# Shaping a minibinder against a bacterial HEAT repeat protein

A tryptophan, with its broad aromatic ring, stands out on the mostly helical site studied here. The target is a bacterial HEAT repeat domain-containing protein, possibly just one domain of it.

Target sequence: MDDRPDDRYERALMEGLRHPRPDIAQTCAWILGQRRVRAAVPALLAALEARSCDIDVQAAIVTALGRIGDPRAFATLARVARQGAVPVRRVALAALWAIDQERARPVLEDVLATDSSAGVRSEAARLLREETPGARARSSPS

Starting binder, 68 residues: SSRHRELFRMLRELQEKYPDSPLVERLLEKFVKLMFKVYDEEFDEEEEEEAFEEFRKEVEEVKKELEQ

Folding the sequences together gives this model.
Amino acid sequence: MDDRPDDRYERALMEGLRHPRPDIAQTCAWILGQRRVRAAVPALLAALEARSCDIDVQAAIVTALGRIGDPRAFATLARVARQGAVPVRRVALAALWAIDQERARPVLEDVLATDSSAGVRSEAARLLREETPGARARSSPS
Amino acid sequence: SSRHRELFRMLRELQEKYPDSPLVERLLEKFVKLMFKVYDEEFDEEEEEEAFEEFRKEVEEVKKELEQ
Repeated sequence: MDDRPDDRYERALMEGLRHPRPDIAQTCAWILGQRRVRAAVPALLAALEARSCDIDVQAAIVTALGRIGDPRAFATLARVARQGAVPVRRVALAALWAIDQERARPVLEDVLATDSSAGVRSEAARLLREETPGARARSSPS
Repeated sequence: SSRHRELFRMLRELQEKYPDSPLVERLLEKFVKLMFKVYDEEFDEEEEEEAFEEFRKEVEEVKKELEQ
């Protein structure tokens, strides 16, 4: 039964995003994502900025934002998809896609055309293929 | 520590298998509180090891109960 959120627990998780130990911050981000805590989106975005040198924490935060699915994260994730470290850029594409495929499409297409990493370009291509099956079924006339 | 990561992995697996279990939700809450306590009270390595090992036993007991 989860029809009554525990604000104290969720607040502690959000505070944990700033924890000096990266493994604690990663765990808190993961739980917030799994529980789809929309109230945490501002804290996750602030932590993403504050932890610019912690690639693993950044990836965990981006993954959580994607699982929560709140469009408030979209603009920040679009910037991260272009400016982050390779592993963070990859998860940001997946997060954008999870939030809003229509809005994410031009971002993924731009990344596919311009990103210096073959792995990031490959992830963009993979996600674009997962779009509505009917659109892809009408391929080549030859 | 590696024990902390192993416990987190165990809890993720339980939550995925039993997503609506109040027992698993309570374990997750206790885990977070334990992580903060270990940090705030500046546990040394031995104290941290004992605390997480004791919690691991509780996780195993809940796992057995859920698997009945």

All structures and binding outcomes here are computed predictions, and none comes from an assay. Edits always refer to binder residues. The starting design, which has no reliable predicted pose on the target, is the first running best.

## 1. L28F and E29D

Is a gain, a loss or no change predicted from L28F with E29D? Essentially no change. Enlarging a hydrophobic side chain and shortening an acid in the binder's second helix leaves the pose unresolved, and the start remains the running best.

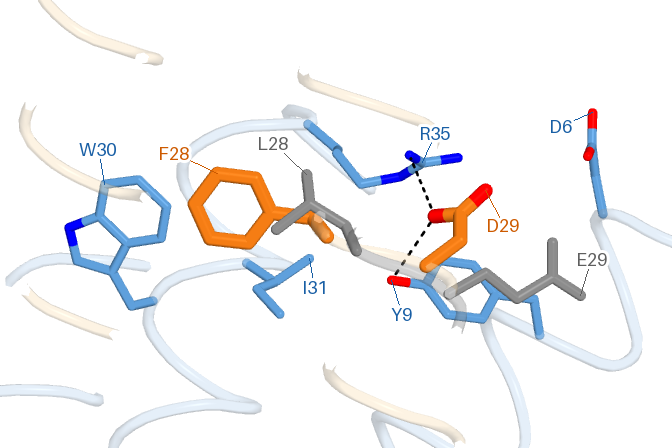
L28F and E29D near target D6, Y9, W30, I31 and R35, with old side chains in gray, new ones in orange and target residues in blue. Dashes in these pictures mark polar contacts in a single prediction; some don't hold up in repeat predictions, and the text doesn't count them.

## 2. F8S and R12Y

How do F8S and R12Y affect this binder? It probably underperforms the running best. The first helix loses a ring at one position and gains one at another, but neither design docks convincingly, so contacts cannot explain the drop.

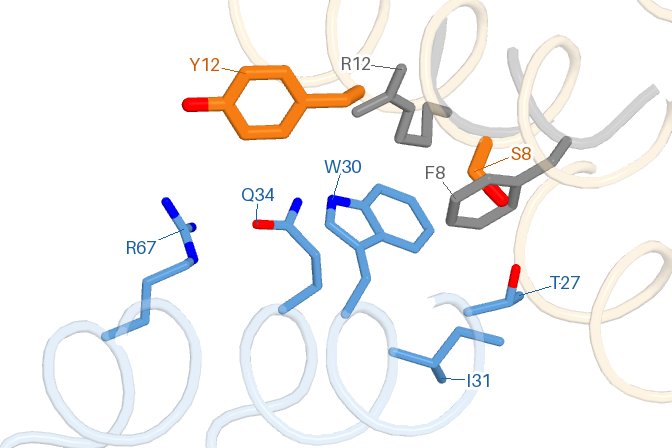
F8S and R12Y with target T27, W30, I31, Q34 and R67.

## 3. R12I and F36S

Does the R12I, F36S variant lose predicted affinity? Yes, it does. A charge leaves the first helix and an aromatic ring leaves the second. With the pose still uncertain, the cause stays open.

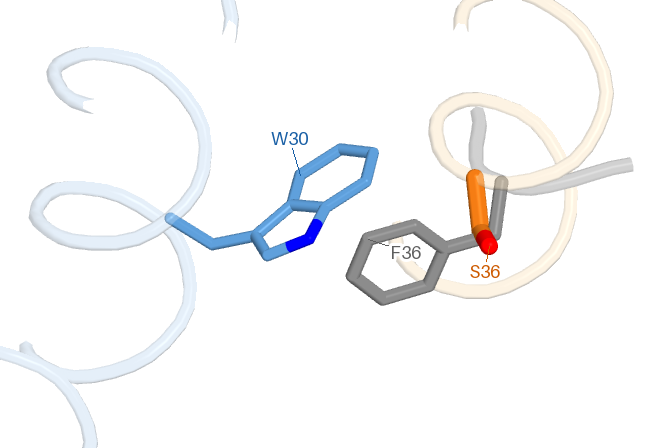
F36S and target W30, with the old binder laid onto the new pose.

## 4. F8L and E29W

Can the F8L, E29W variant out-bind the running best? No, a rough tie is predicted. A smaller hydrophobic residue in the first helix and a bulky ring in the second yield no dependable pose, so the start is kept.

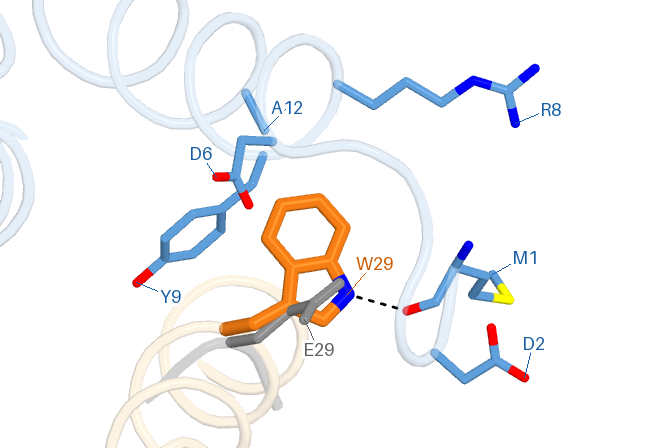
E29W with target D6, R8, Y9 and A12.

## 5. M35Q and V38D

Should the M35Q, V38D variant be considered a downgrade? No, it is a large predicted upgrade and becomes the running best.

A definite pose now emerges. Binder Q35 rests against target I24 and hydrogen-bonds to target T27, while binder D38 forms a salt bridge with target R21. Methionine and valine offer no comparable polar pairing, so these second-helix edits plausibly fix the binder's position, though their shares cannot be separated.

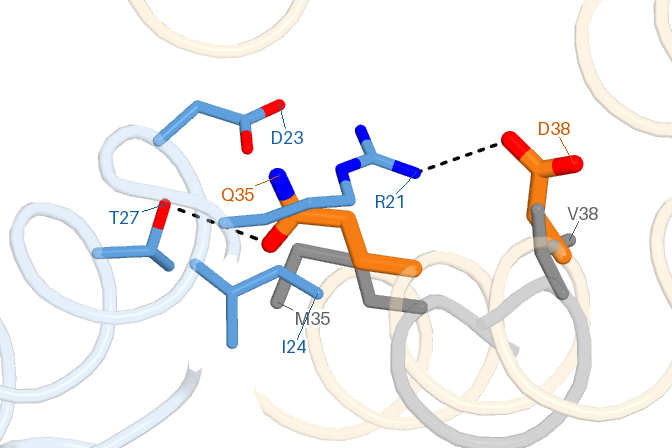
M35Q and V38D with target R21, D23, I24 and T27.

## 6. E25H and F36I

Gain, loss or no change from E25H with F36I? A large predicted loss. In the running best, binder E25 pairs with target R35, and binder F36 lies against target H19 and I24. Removing the acid and the ring together leaves no trustworthy pose, and either could be responsible.

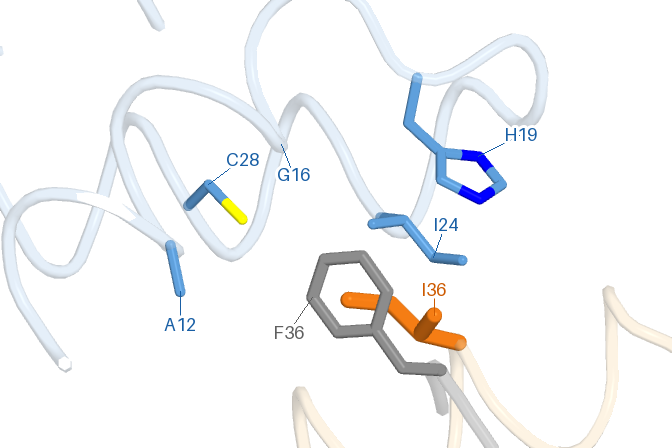
F36I with target A12, G16, H19, I24 and C28.

## 7. L11D and F31I

How does the L11D, F31I variant compare with the running best? It probably underperforms by far, and its pose becomes uncertain. Binder L11 only grazes target W30, while binder F31 leans on target T27. A charge beside the tryptophan, a smaller side chain at 31 or disturbed packing between the binder's helices could each contribute.

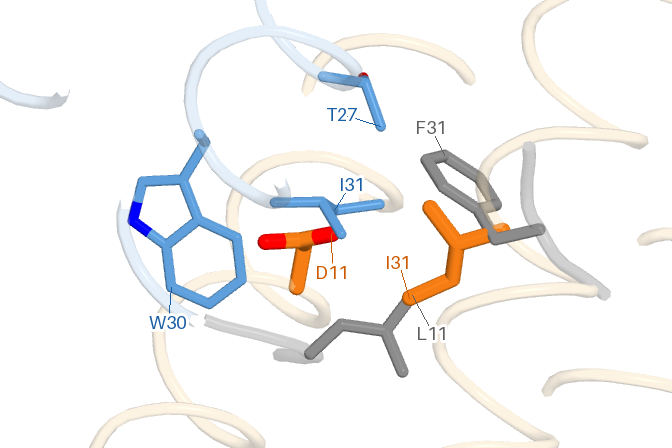
L11D and F31I with target T27, W30 and I31, the variant laid onto the earlier design's pose.

## 8. F8H and Q35M

Does the F8H, Q35M variant lose affinity? Yes, a large loss is predicted, with no settled pose. Histidine is smaller and more polar than binder F8, which covers target T27 and W30, and methionine cannot replace the amide that bonds to target T27. Binder D38 is still present, so it does not guarantee docking.

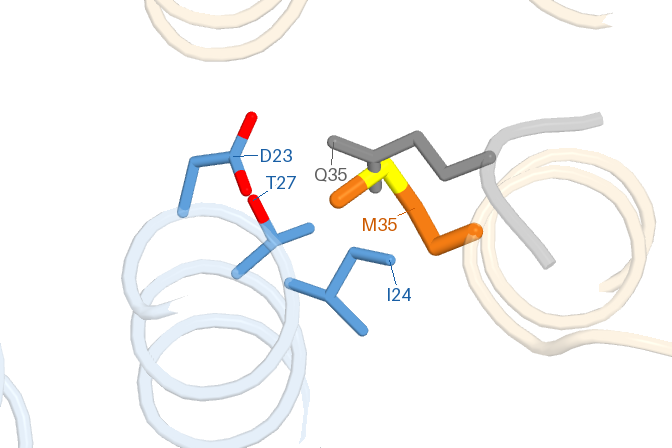
Q35M with target D23, I24 and T27.

## 9. E25W and R26K

Can the E25W, R26K variant out-bind the running best? No, it is predicted to fall short. Binder W25 lies against target Q34 and R35 but gives up the salt bridge to the latter, and a new hydrogen bond from binder Q15 to target Q34 does not compensate. Neither residue at binder position 26 steadily touches the target, making the lost charge pair the likelier cause.

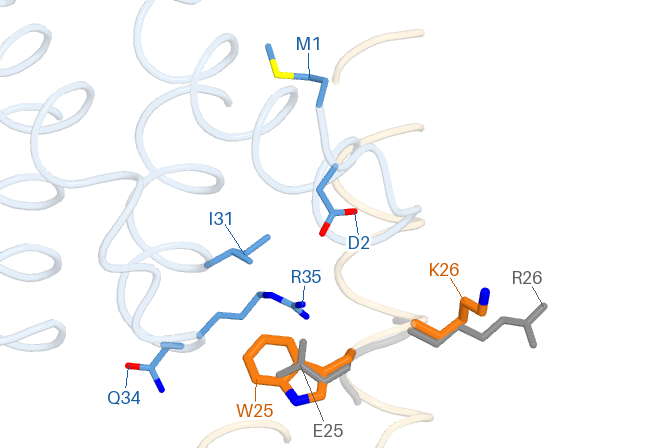
E25W and R26K with target I31, Q34 and R35.

## 10. Q35I and D38A

Is the Q35I, D38A variant a downgrade? Yes, a severe one in the prediction. These nonpolar side chains can neither hydrogen-bond to target T27 nor pair with target R21. The pose is again unresolved, supporting the inference that polar chemistry here helps orient the binder.

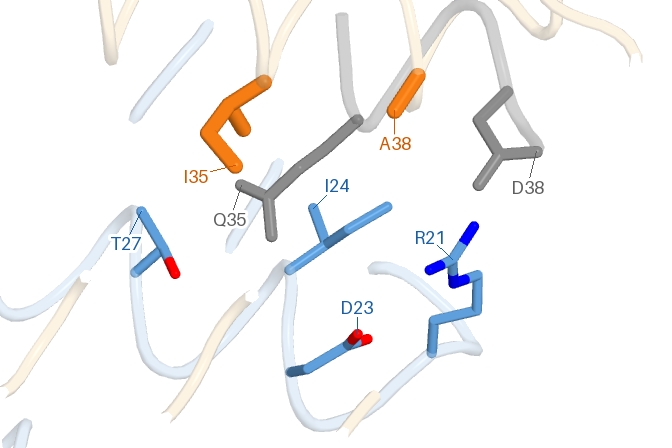
Q35I and D38A with target R21, D23, I24 and T27.

## 11. L11Q and R12T

Gain, loss or no change from L11Q with R12T? A large computed loss, leaving no reliable pose. Binder R12 rests on target W30, which binder L11 just brushes. Threonine may be too short to cover that ring, or polar glutamine may unsettle the binder's own packing.

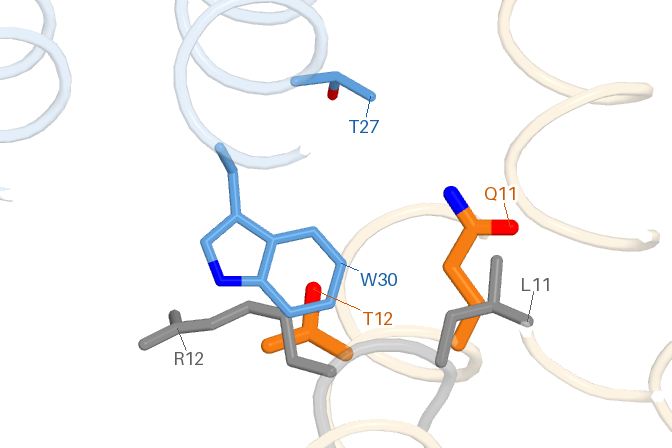
L11Q and R12T with target T27 and W30.

## 12. H4F and E29R

How do H4F and E29R affect this binder? It probably outperforms the running best by a wide margin, and both edits carry forward.

Binder R29 keeps the glutamate's contact with target Y9 and adds a salt bridge to target D6, although it sits near the like charge of target R35. Binder F4, like the histidine before it, only skims target R21 and D23. The new bridge is the more visible explanation, but neither edit is tested alone.

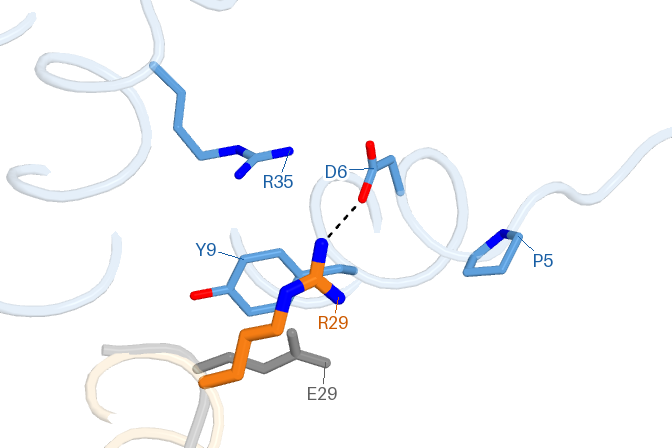
E29R with target P5, D6, Y9 and R35.

## 13. E25K and Q35N

Does the E25K, Q35N variant lose predicted affinity? Yes, heavily. Lysine reverses the charge that pairs with target R35 and finds no steady partner. The shorter asparagine still touches target I24 but loses the hydrogen bonds that binder Q35 now makes to target D23 and T27.

Elsewhere, binder D38 loses its bridge to target R21 and binder L28 leaves target I31. Added packing by binder F4 and V32 does not offset this.

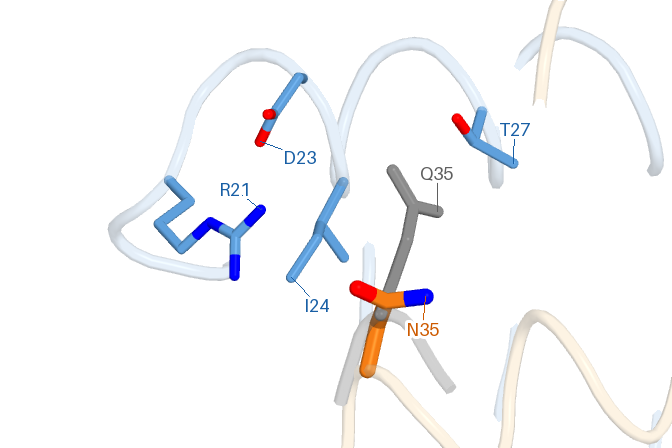
Q35N with target R21, D23, I24 and T27.

## 14. F8H and R12I

Can the F8H, R12I variant out-bind the running best? No, it is predicted to fall far short, without a clear pose. Binder F8 and R12 both lie against target W30, and F8 also meets target T27. A more polar ring and a shorter, branched chain probably cover this patch poorly. F8H again accompanies a steep drop, though never as a lone edit.

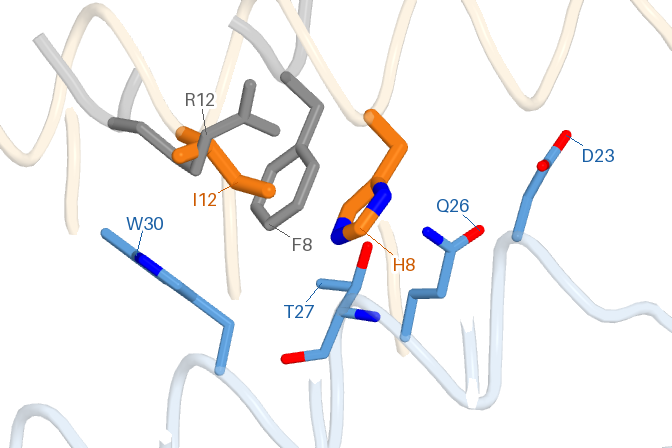
F8H and R12I with target D23, Q26, T27 and W30.

## 15. R12Q and Y39A

Should the R12Q, Y39A variant count as a downgrade? No, it is a predicted upgrade and the new running best. Binder Q12 preserves the contact with target W30 without a charge. Where the tyrosine spans target loop residues H19, P20 and R21, binder A39 touches only R21. Less crowding at the loop might help, but the contacts alone do not explain the gain.

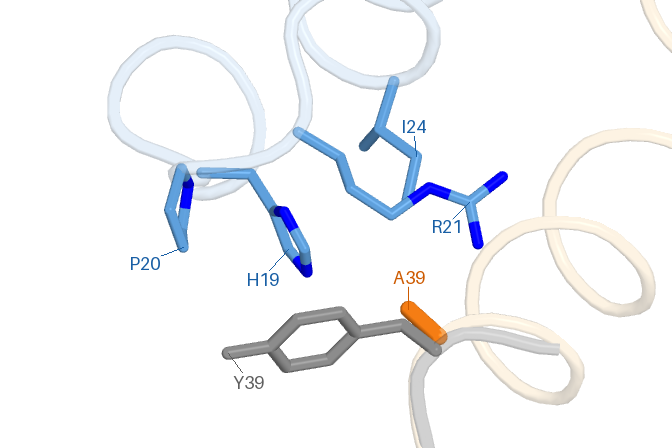
Y39A with target H19, P20, R21 and I24.

## 16. E25M and F36K

Gain, loss or no change from E25M with F36K? A predicted loss. Binder M25 lies against target Y9 and R35 but cannot form a salt bridge. Of the phenylalanine's contacts with target H19, I24 and C28, binder K36 keeps only I24, and binder V32 also leaves target L13. Both lost charge pairing and thinner packing may matter.

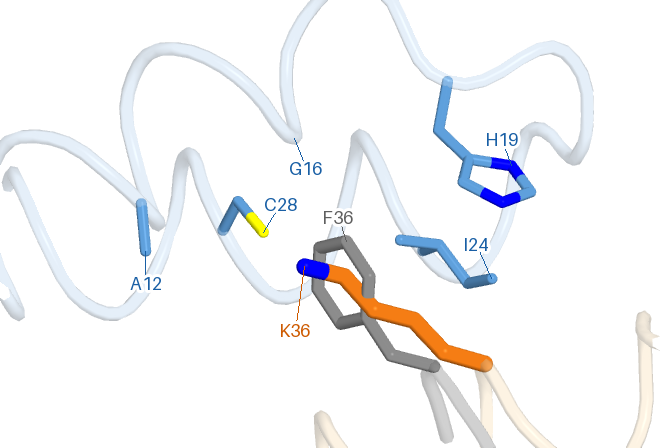
F36K with target A12, G16, H19, I24 and C28.

## 17. Q12N and E25D

How does the Q12N, E25D variant fare against the running best? It probably does far worse. Each side chain shortens, yet binder N12 still meets target W30 and binder D25 still pairs with target R35. Binder F8 loses target T27, while binder Q15 gains a hydrogen bond to target Q34. Shorter reach may shift the binder, but these modest changes hardly explain so large a drop.

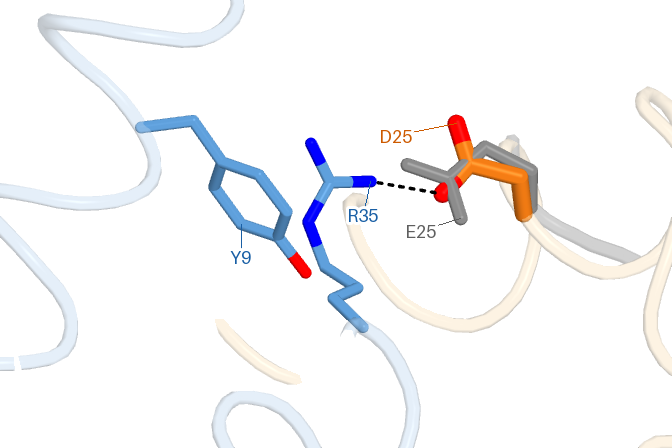
E25D with target Y9 and R35.

## 18. Q12K and A39D

Does the Q12K, A39D variant lose affinity? Yes, a large loss is predicted. Binder K12 stays on target W30, while binder D39 trades packing against target R21 for a hydrogen bond to target H19. Shedding water from the new charges may be costly, though the contacts do not identify which edit is responsible.

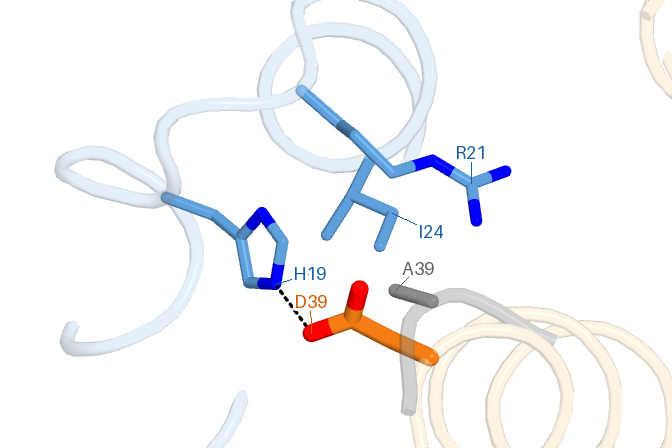
A39D with target H19, R21 and I24.

## What this target wants from a binder

The overall best is variant 15, carrying H4F, R12Q, E29R, M35Q, V38D and Y39A. It has a confidently modelled interface and is predicted to bind far better than the start.

Final binder: SSRFRELFRMLQELQEKYPDSPLVERLLRKFVKLQFKDADEEFDEEEEEEAFEEFRKEVEEVKKELEQ

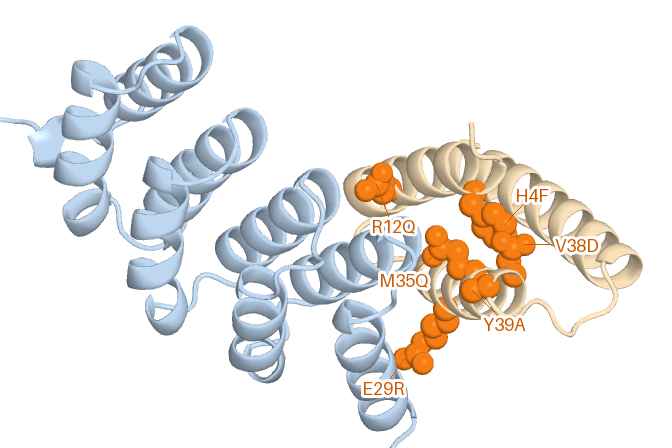
The whole final complex, with the target in pale blue, the binder in pale orange and side chains that differ from the start as orange spheres.

The predictions favor matched polar groups along the binder's second helix: glutamate at 25 for target R35, arginine at 29 for target D6, glutamine at 35 for target D23 and T27, and aspartate at 38 for target R21.

They also favor hydrophobic packing among these groups, with binder L28 on target W30 and I31, binder F31 on target T27, binder V32 on target Y9 and L13, and binder F36 on target H19, I24 and C28. From the first helix, binder F8, Q12 and Q15 cover target W30. A small alanine at binder position 39 suffices beside target R21.

Because edits come in pairs, the cautions for single positions are inferences. The predictions argue against removing or reversing the charge at binder position 25, shortening the side chains at 12, 25 or 35, making 35 and 38 nonpolar, giving up the phenylalanines at 8, 31 and 36, and placing polar residues at 11 or an acid at 39.